Shaping a minibinder against an ImmA/IrrE family metallo-endopeptidase

A phenylalanine sits among isoleucines on the strands of this target, an ImmA/IrrE family metallo-endopeptidase from Anaerotruncus, forming a greasy patch bordered by loops. We follow an 87-residue helical minibinder as it is mutated against this site. All structures and binding effects described here come from computation, and none has been measured.

The target sequence: MSPNIKMLTSKFQTRNPFELAKCLGIIVIHSPLTDVKGFCQCIKRTKFIYISDQLDENEQQFVCAHELGHLLLHGGVNRYFMSSCTRLIPGRYEREADQFAVDLLWSDEELREYQDWTIPQIAVKLGISERLAEYRMLSVIPKFRGYDN

The starting binder: DLFMSKKRAEEILEYMEEGVNDEELQKDDKELTRLVYLLMALYEIVSENGEEEFAPAIRRYARRVKRILREKGMYELLEILEERIFR

At the start, helix 3 of the binder lies across the strands. Its Arg34 and Tyr37 meet target Phe39, Leu38 rests on target Ile43 and Phe48, and Ala41 and Ile45 meet target Ile29 and Ile27. Binder Met4 and Ile12 also lean on target Phe48. Each step mutates the template, meaning the best design so far, and only an improvement is carried forward.

Step 1 makes R8L and Y15H in helix 1, where Arg8 hydrogen-bonds to target Thr46 and Tyr15 lies against target Ile43 and Lys44. Following these mutations, the target is predicted to be bound far worse than by the template. No reliable placement of the binder emerges. The missing polar group, the smaller ring or both could be responsible.

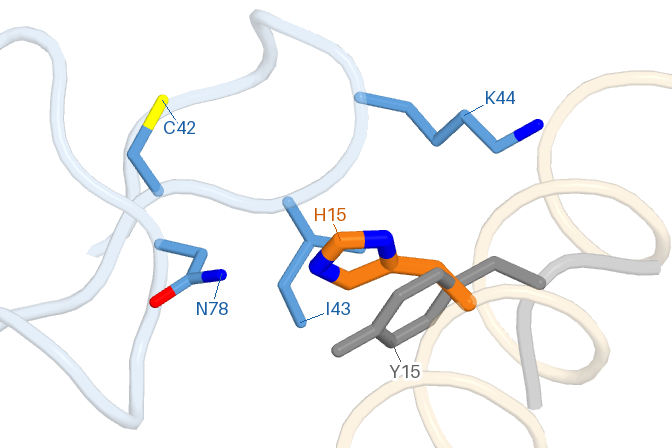
Y15H beside target Cys42, Ile43, Lys44 and Asn78, with the old side chain in gray, the new one in orange and target residues in blue. These views use one predicted model apiece and draw its polar contacts as dashes; the discussion ignores those that don't recur across predictions.

Step 2 pairs L2W with E76R. Leu2, in the binder's opening loop, touches target Ile29, while Glu76 in helix 5 grazes target Thr34. After these mutations, the computed affinity is lower. Neither new residue keeps a steady contact, and binder Ile45 leaves target Ile27. Tryptophan may be too bulky here, though the charge reversal could also matter.

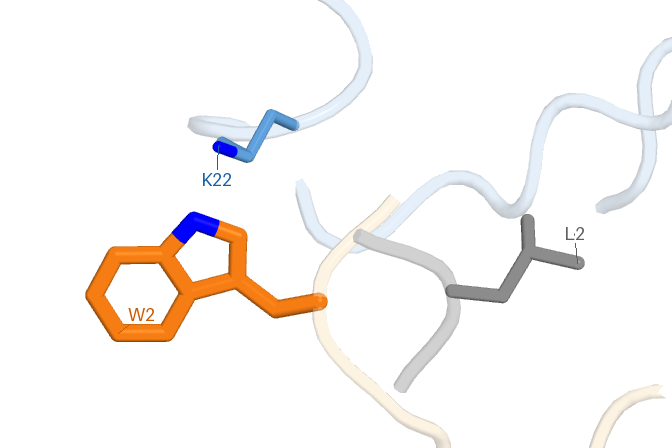
L2W near target Lys22, with the old binder laid onto the new pose.

Step 3 combines R34Y and I80T. Binder Arg34 rests on target Phe39, and Ile80 in helix 5 brushes target Thr34. Think of the pair as a large downgrade to predicted binding. Tyr34 still meets that phenylalanine, Thr80 has no lasting contact, and helix 1 even gains contacts with target Phe81 and the Lys44 backbone. The contacts do not explain so large a loss.

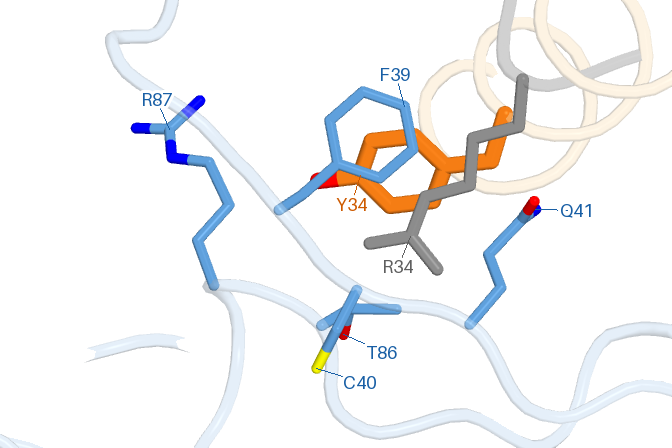
R34Y among target Phe39, Cys40, Gln41, Thr86 and Arg87.

Step 4 makes E76H, at the binder glutamate that only just reaches target Thr34. For modelled binding, the mutation is essentially inconsequential, so the template stays. His76 settles more fully against the threonine, which suggests that a closer fit at this edge is worth little.

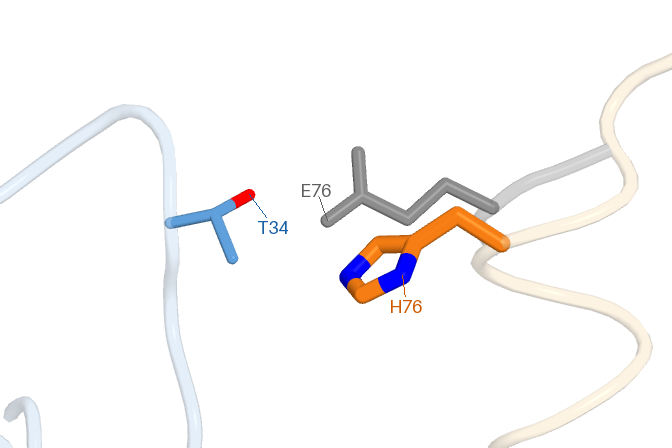
E76H beside target Thr34.

Step 5 makes R84V in helix 5, where Arg84 lies against target Pro32. Relative to the template, it greatly weakens the predicted association. The binder has no dependable pose. Perhaps a short, branched valine lacks the arginine's reach, and it is also less at home in a helix.

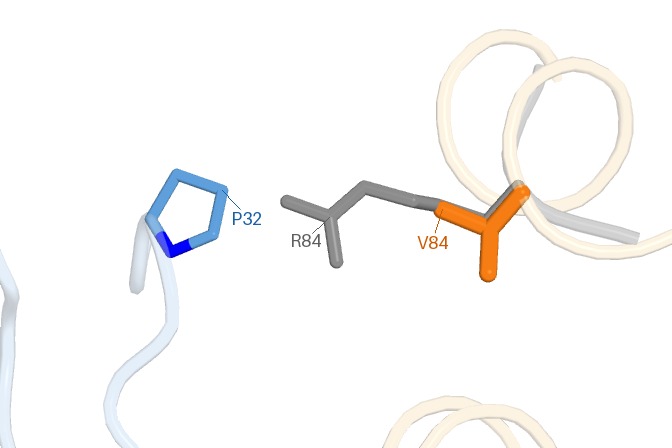
R84V near target Pro32, with the variant laid onto the earlier design's pose.

Step 6 makes E31R in helix 3, where Glu31 has no steady partner on the target. The calculations indicate that it favors complex formation, and this design becomes the template. Arg31 has no steady partner either, but binder Ile80 now meets target Pro32, and binder Arg8 gives up its hydrogen bond to target Thr46. The benefit is presumably indirect, through altered charge or a small adjustment of the helices.

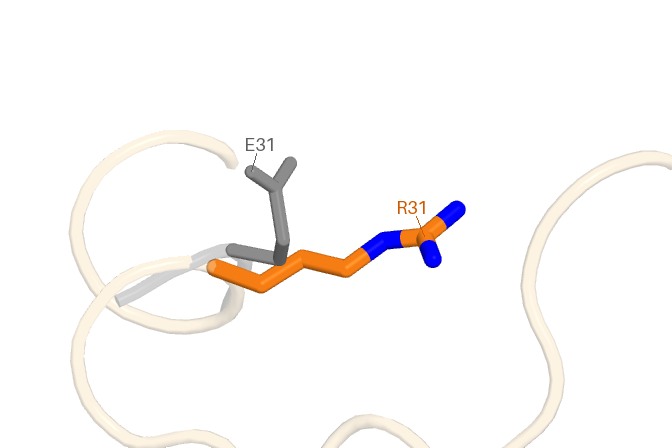
E31R, with no target residue close enough to draw.

Step 7 joins R8Q and Y37Q. Binder Arg8 now hydrogen-bonds to the backbone of target Lys44. Binder Tyr37 nestles among target Ser31, Leu33, Phe39 and Tyr50 and hydrogen-bonds to the target backbone at Pro32 and Thr34. Following these mutations, the target is expected to be bound far worse.

Gln37 keeps only a hydrogen bond to target Ser31 and contact with Tyr50, and Gln8 scarcely reaches the target. The binder shifts, gaining a salt bridge from its Arg34 to target Asp35 but losing the helix 5 contacts. Removal of the well-enclosed ring is the likelier cause, although this step cannot separate the mutations.

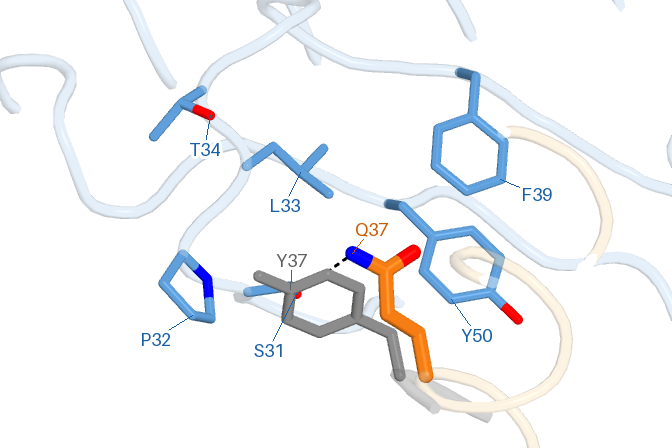
Y37Q among target Ser31, Pro32, Leu33, Thr34, Phe39 and Tyr50.

Step 8 makes L38F, at the helix 3 leucine resting on target Ile43 and Phe48. After this mutation, the predicted affinity is much lower, and no convincing complex forms. Phenylalanine is also hydrophobic, so the trouble is probably shape: a rigid ring may not fit where leucine does.

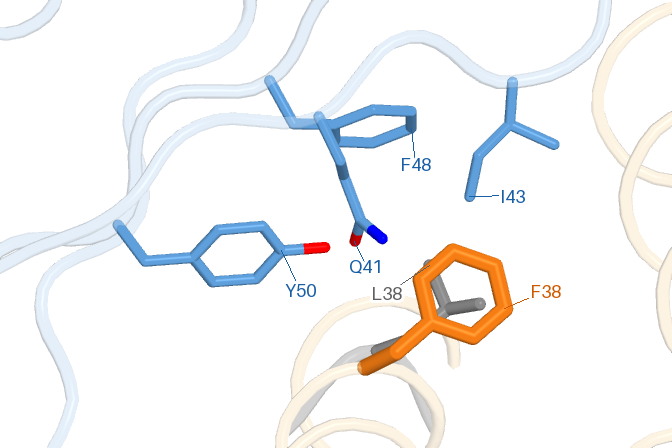
L38F among target Gln41, Ile43, Phe48 and Tyr50.

Step 9 makes L2P, at the loop leucine touching target Ile29. Think of it as a large downgrade to computed binding. The binder's position becomes uncertain. Proline offers less hydrophobic reach and restricts the backbone, and either effect could pull the loop off the strand.

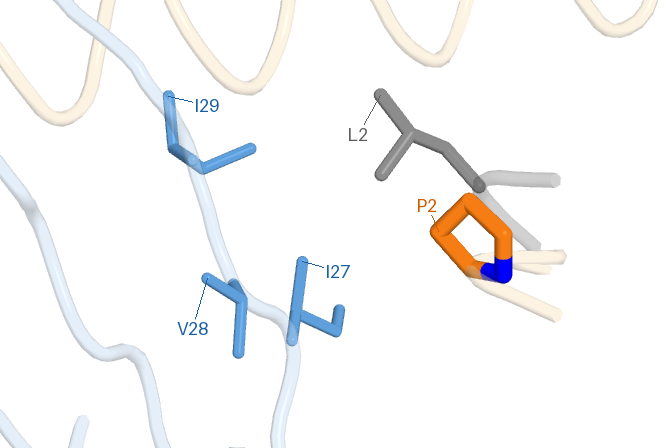
L2P beside target Ile27, Val28 and Ile29.

Step 10 combines E11Q and R84Y. Glu11 in helix 1 lies along target Lys44, and binder Arg84 meets target Pro32. For predicted binding, the pair is very harmful, leaving no trustworthy pose. Each mutation removes a charge, and their effects cannot be told apart here.

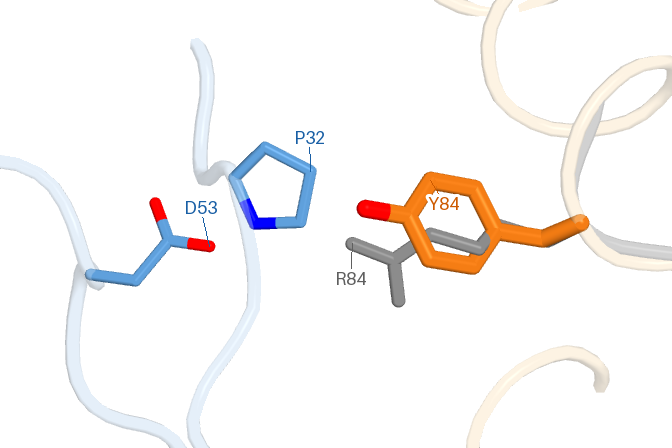
R84Y near target Pro32 and Asp53, with the variant laid onto the earlier design's pose.

Step 11 makes D28N, at a binder loop residue with no lasting target contact. Relative to the template, it leaves the modelled association about the same and is not kept. Asn28 finds no partner either, so the charge here seems to matter little in this template.

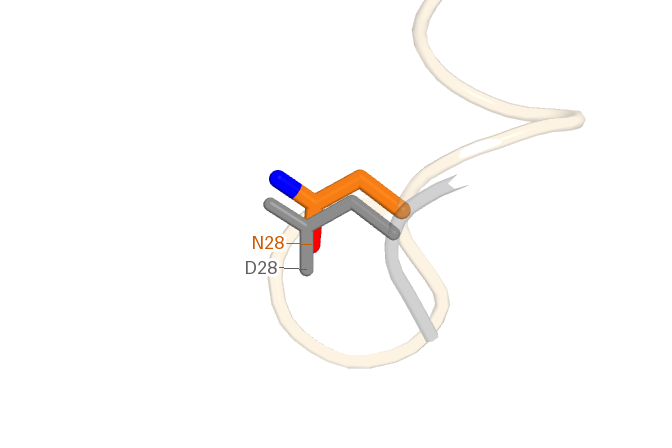
D28N, with no target residue near enough to show.

Step 12 makes R8Q alone. Binder Arg8 bonds to the backbone of target Lys44 but sits near the like charge of target Arg45. The calculations indicate that the mutation is roughly neutral toward complex formation, and Arg8 stays. Gln8 hydrogen-bonds to target Thr46, while binder Lys7 approaches target Arg45 and some packing on target Ser31, Pro32 and Thr34 lapses. One polar contact apparently replaces another, which points to Y37Q as the main problem in step 7.

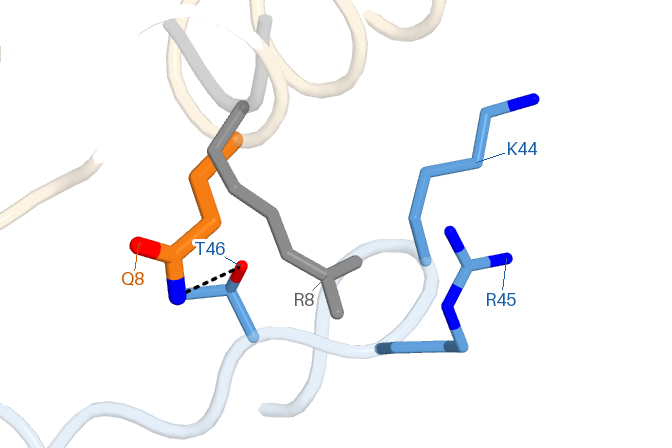
R8Q beside target Lys44, Arg45 and Thr46.

Step 13 makes F3I in the opening loop, where Phe3 lightly touches target Ile27. Following this mutation, the target is predicted to be bound worse. Ile3 makes no steady contact, and neighboring Leu2 loses target Ile29. The ring may help by holding the loop in position.

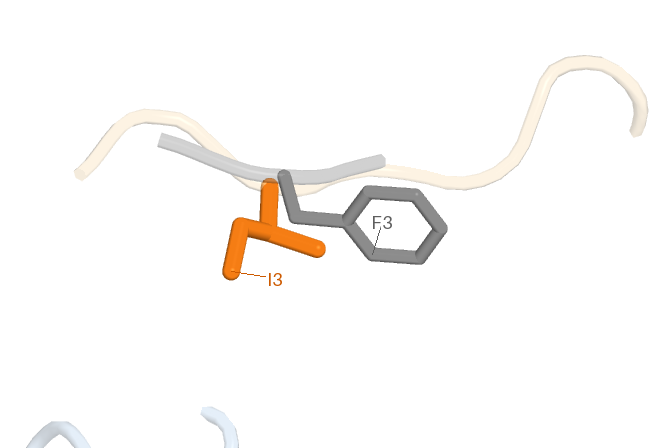
F3I, with no target residue within drawing range.

Step 14 pairs L38Y and E44Y in helix 3. Leu38 sits on target Ile43 and Phe48, and binder Glu44 skims target Ile29. After these mutations, the computed affinity is far lower, with no well-defined pose. Crowding by a ring at position 38 would agree with step 8, though E44Y may contribute.

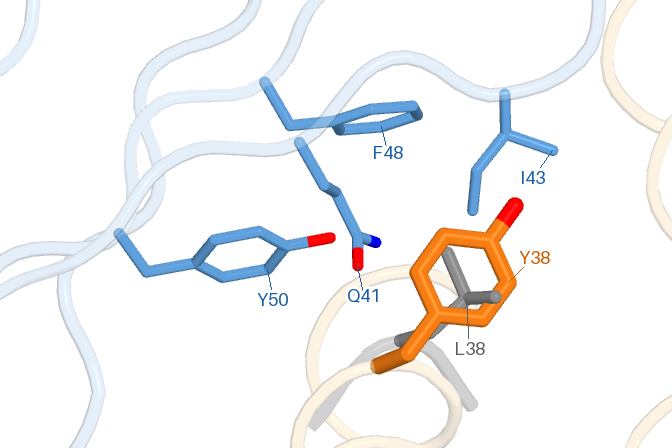
L38Y among target Gln41, Ile43, Phe48 and Tyr50.

Step 15 makes R84F, at the binder arginine lying against target Pro32. Think of it as a steep downgrade to expected binding. Phe84 holds no steady contact with the target. Since both a small and a large hydrophobic residue fare badly, arginine's flexible length or its charge, with target Asp53 nearby, may be what counts.

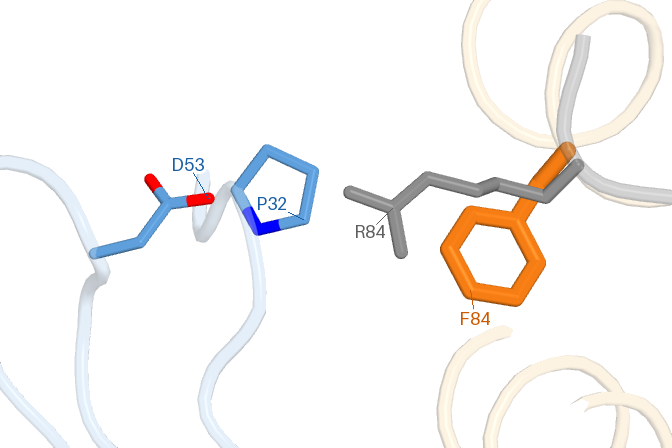
R84F near target Pro32 and Asp53.

Step 16 combines F3Y and L38Q. Binder Phe3 grazes target Ile27, and binder Leu38 covers target Ile43 and Phe48. For modelled binding, the pair is very harmful, and the binder cannot be placed reliably. Glutamine is near leucine in size but would put a polar amide on a greasy surface. That is a plausible cause, though F3Y is not tested alone.

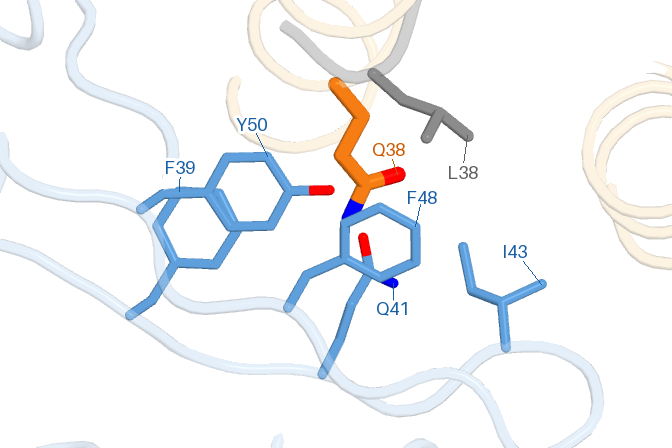
L38Q among target Phe39, Gln41, Ile43, Phe48 and Tyr50.

Step 17 makes E11Y, at the helix 1 glutamate alongside target Lys44. Relative to the template, it greatly weakens the computed association. Tyr11 still touches the lysine, but binder Leu38 loses target Ile43. Losing a negative charge beside a basic loop probably hurts, and the ring may also disturb the central packing.

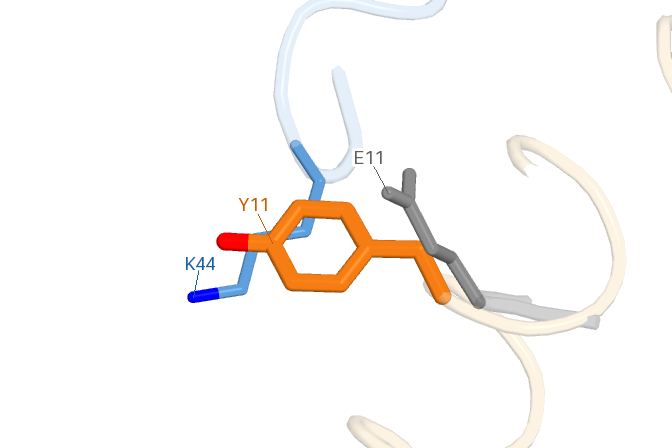
E11Y beside target Lys44.

Step 18 makes E11V, replacing the same neighbor of target Lys44. The calculations indicate that it strongly disfavors complex formation, and no secure pose results. Bulk alone cannot explain both valine and tyrosine. Like glutamine in step 10, both lack the negative charge, which makes that the likeliest common cause.

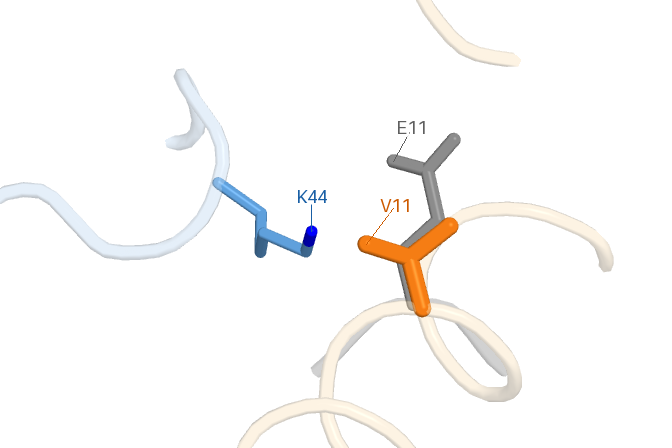
E11V beside target Lys44, with the variant laid onto the earlier design's pose.

Step 19 makes E23P in helix 2 and K30I in helix 3, where neither old residue steadily touches the target. Following these mutations, the target is predicted to be bound better than by the template, and both are kept. Pro23 has no steady contact, Ile30 lies against target Arg87, and binder Ile12 loses target Ile43. Replacing a lysine near an arginine may ease repulsion while adding packing, but the proline could share the credit.

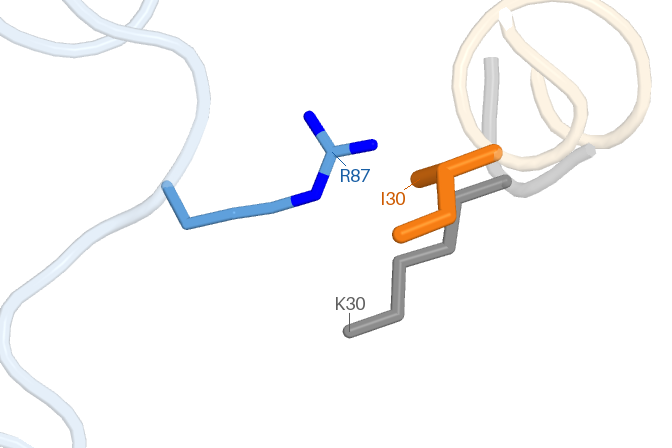
K30I beside target Arg87.

The best design overall carries E23P, K30I and E31R: DLFMSKKRAEEILEYMEEGVNDPELQKDDIRLTRLVYLLMALYEIVSENGEEEFAPAIRRYARRVKRILREKGMYELLEILEERIFR

It is predicted to bind far better than the start, with a confidently modelled interface. Binder Glu11 forms a salt bridge with target Arg45, and binder Asp28 forms one with target Arg87.

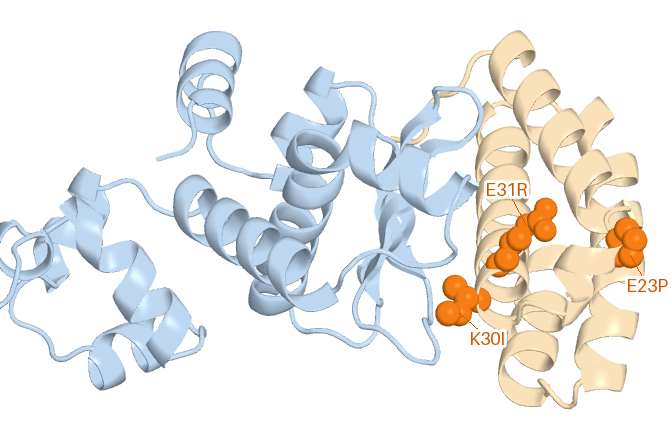
The whole final complex, with the target in pale blue, the binder in pale orange and side chains that differ from the start as orange spheres.

The predictions favor a binder that covers the target's strands with closely fitted hydrophobic side chains. On helix 3, that means leucine at 38 against target Ile43 and Phe48, and tyrosine at 37, which combines ring packing with hydrogen bonds to the target backbone. In the binder's opening loop, they favor Leu2 on target Ile29, apparently supported by Phe3.

Around this center, they favor an acidic residue at binder position 11, facing target Lys44 and Arg45, and arginine at 31. Isoleucine at 30 is favored too, though tested only with proline at 23. Binder Arg84 outperforms every replacement tried, even though its contact with target Pro32 is not evident in the final model. Binder positions 8, 28 and 76 each tolerate a polar substitution in the templates tested. The changes to avoid are rings at 38, probably polar amides at 37 or 38, proline at 2, isoleucine at 3, and loss of the charge at 11 or 84.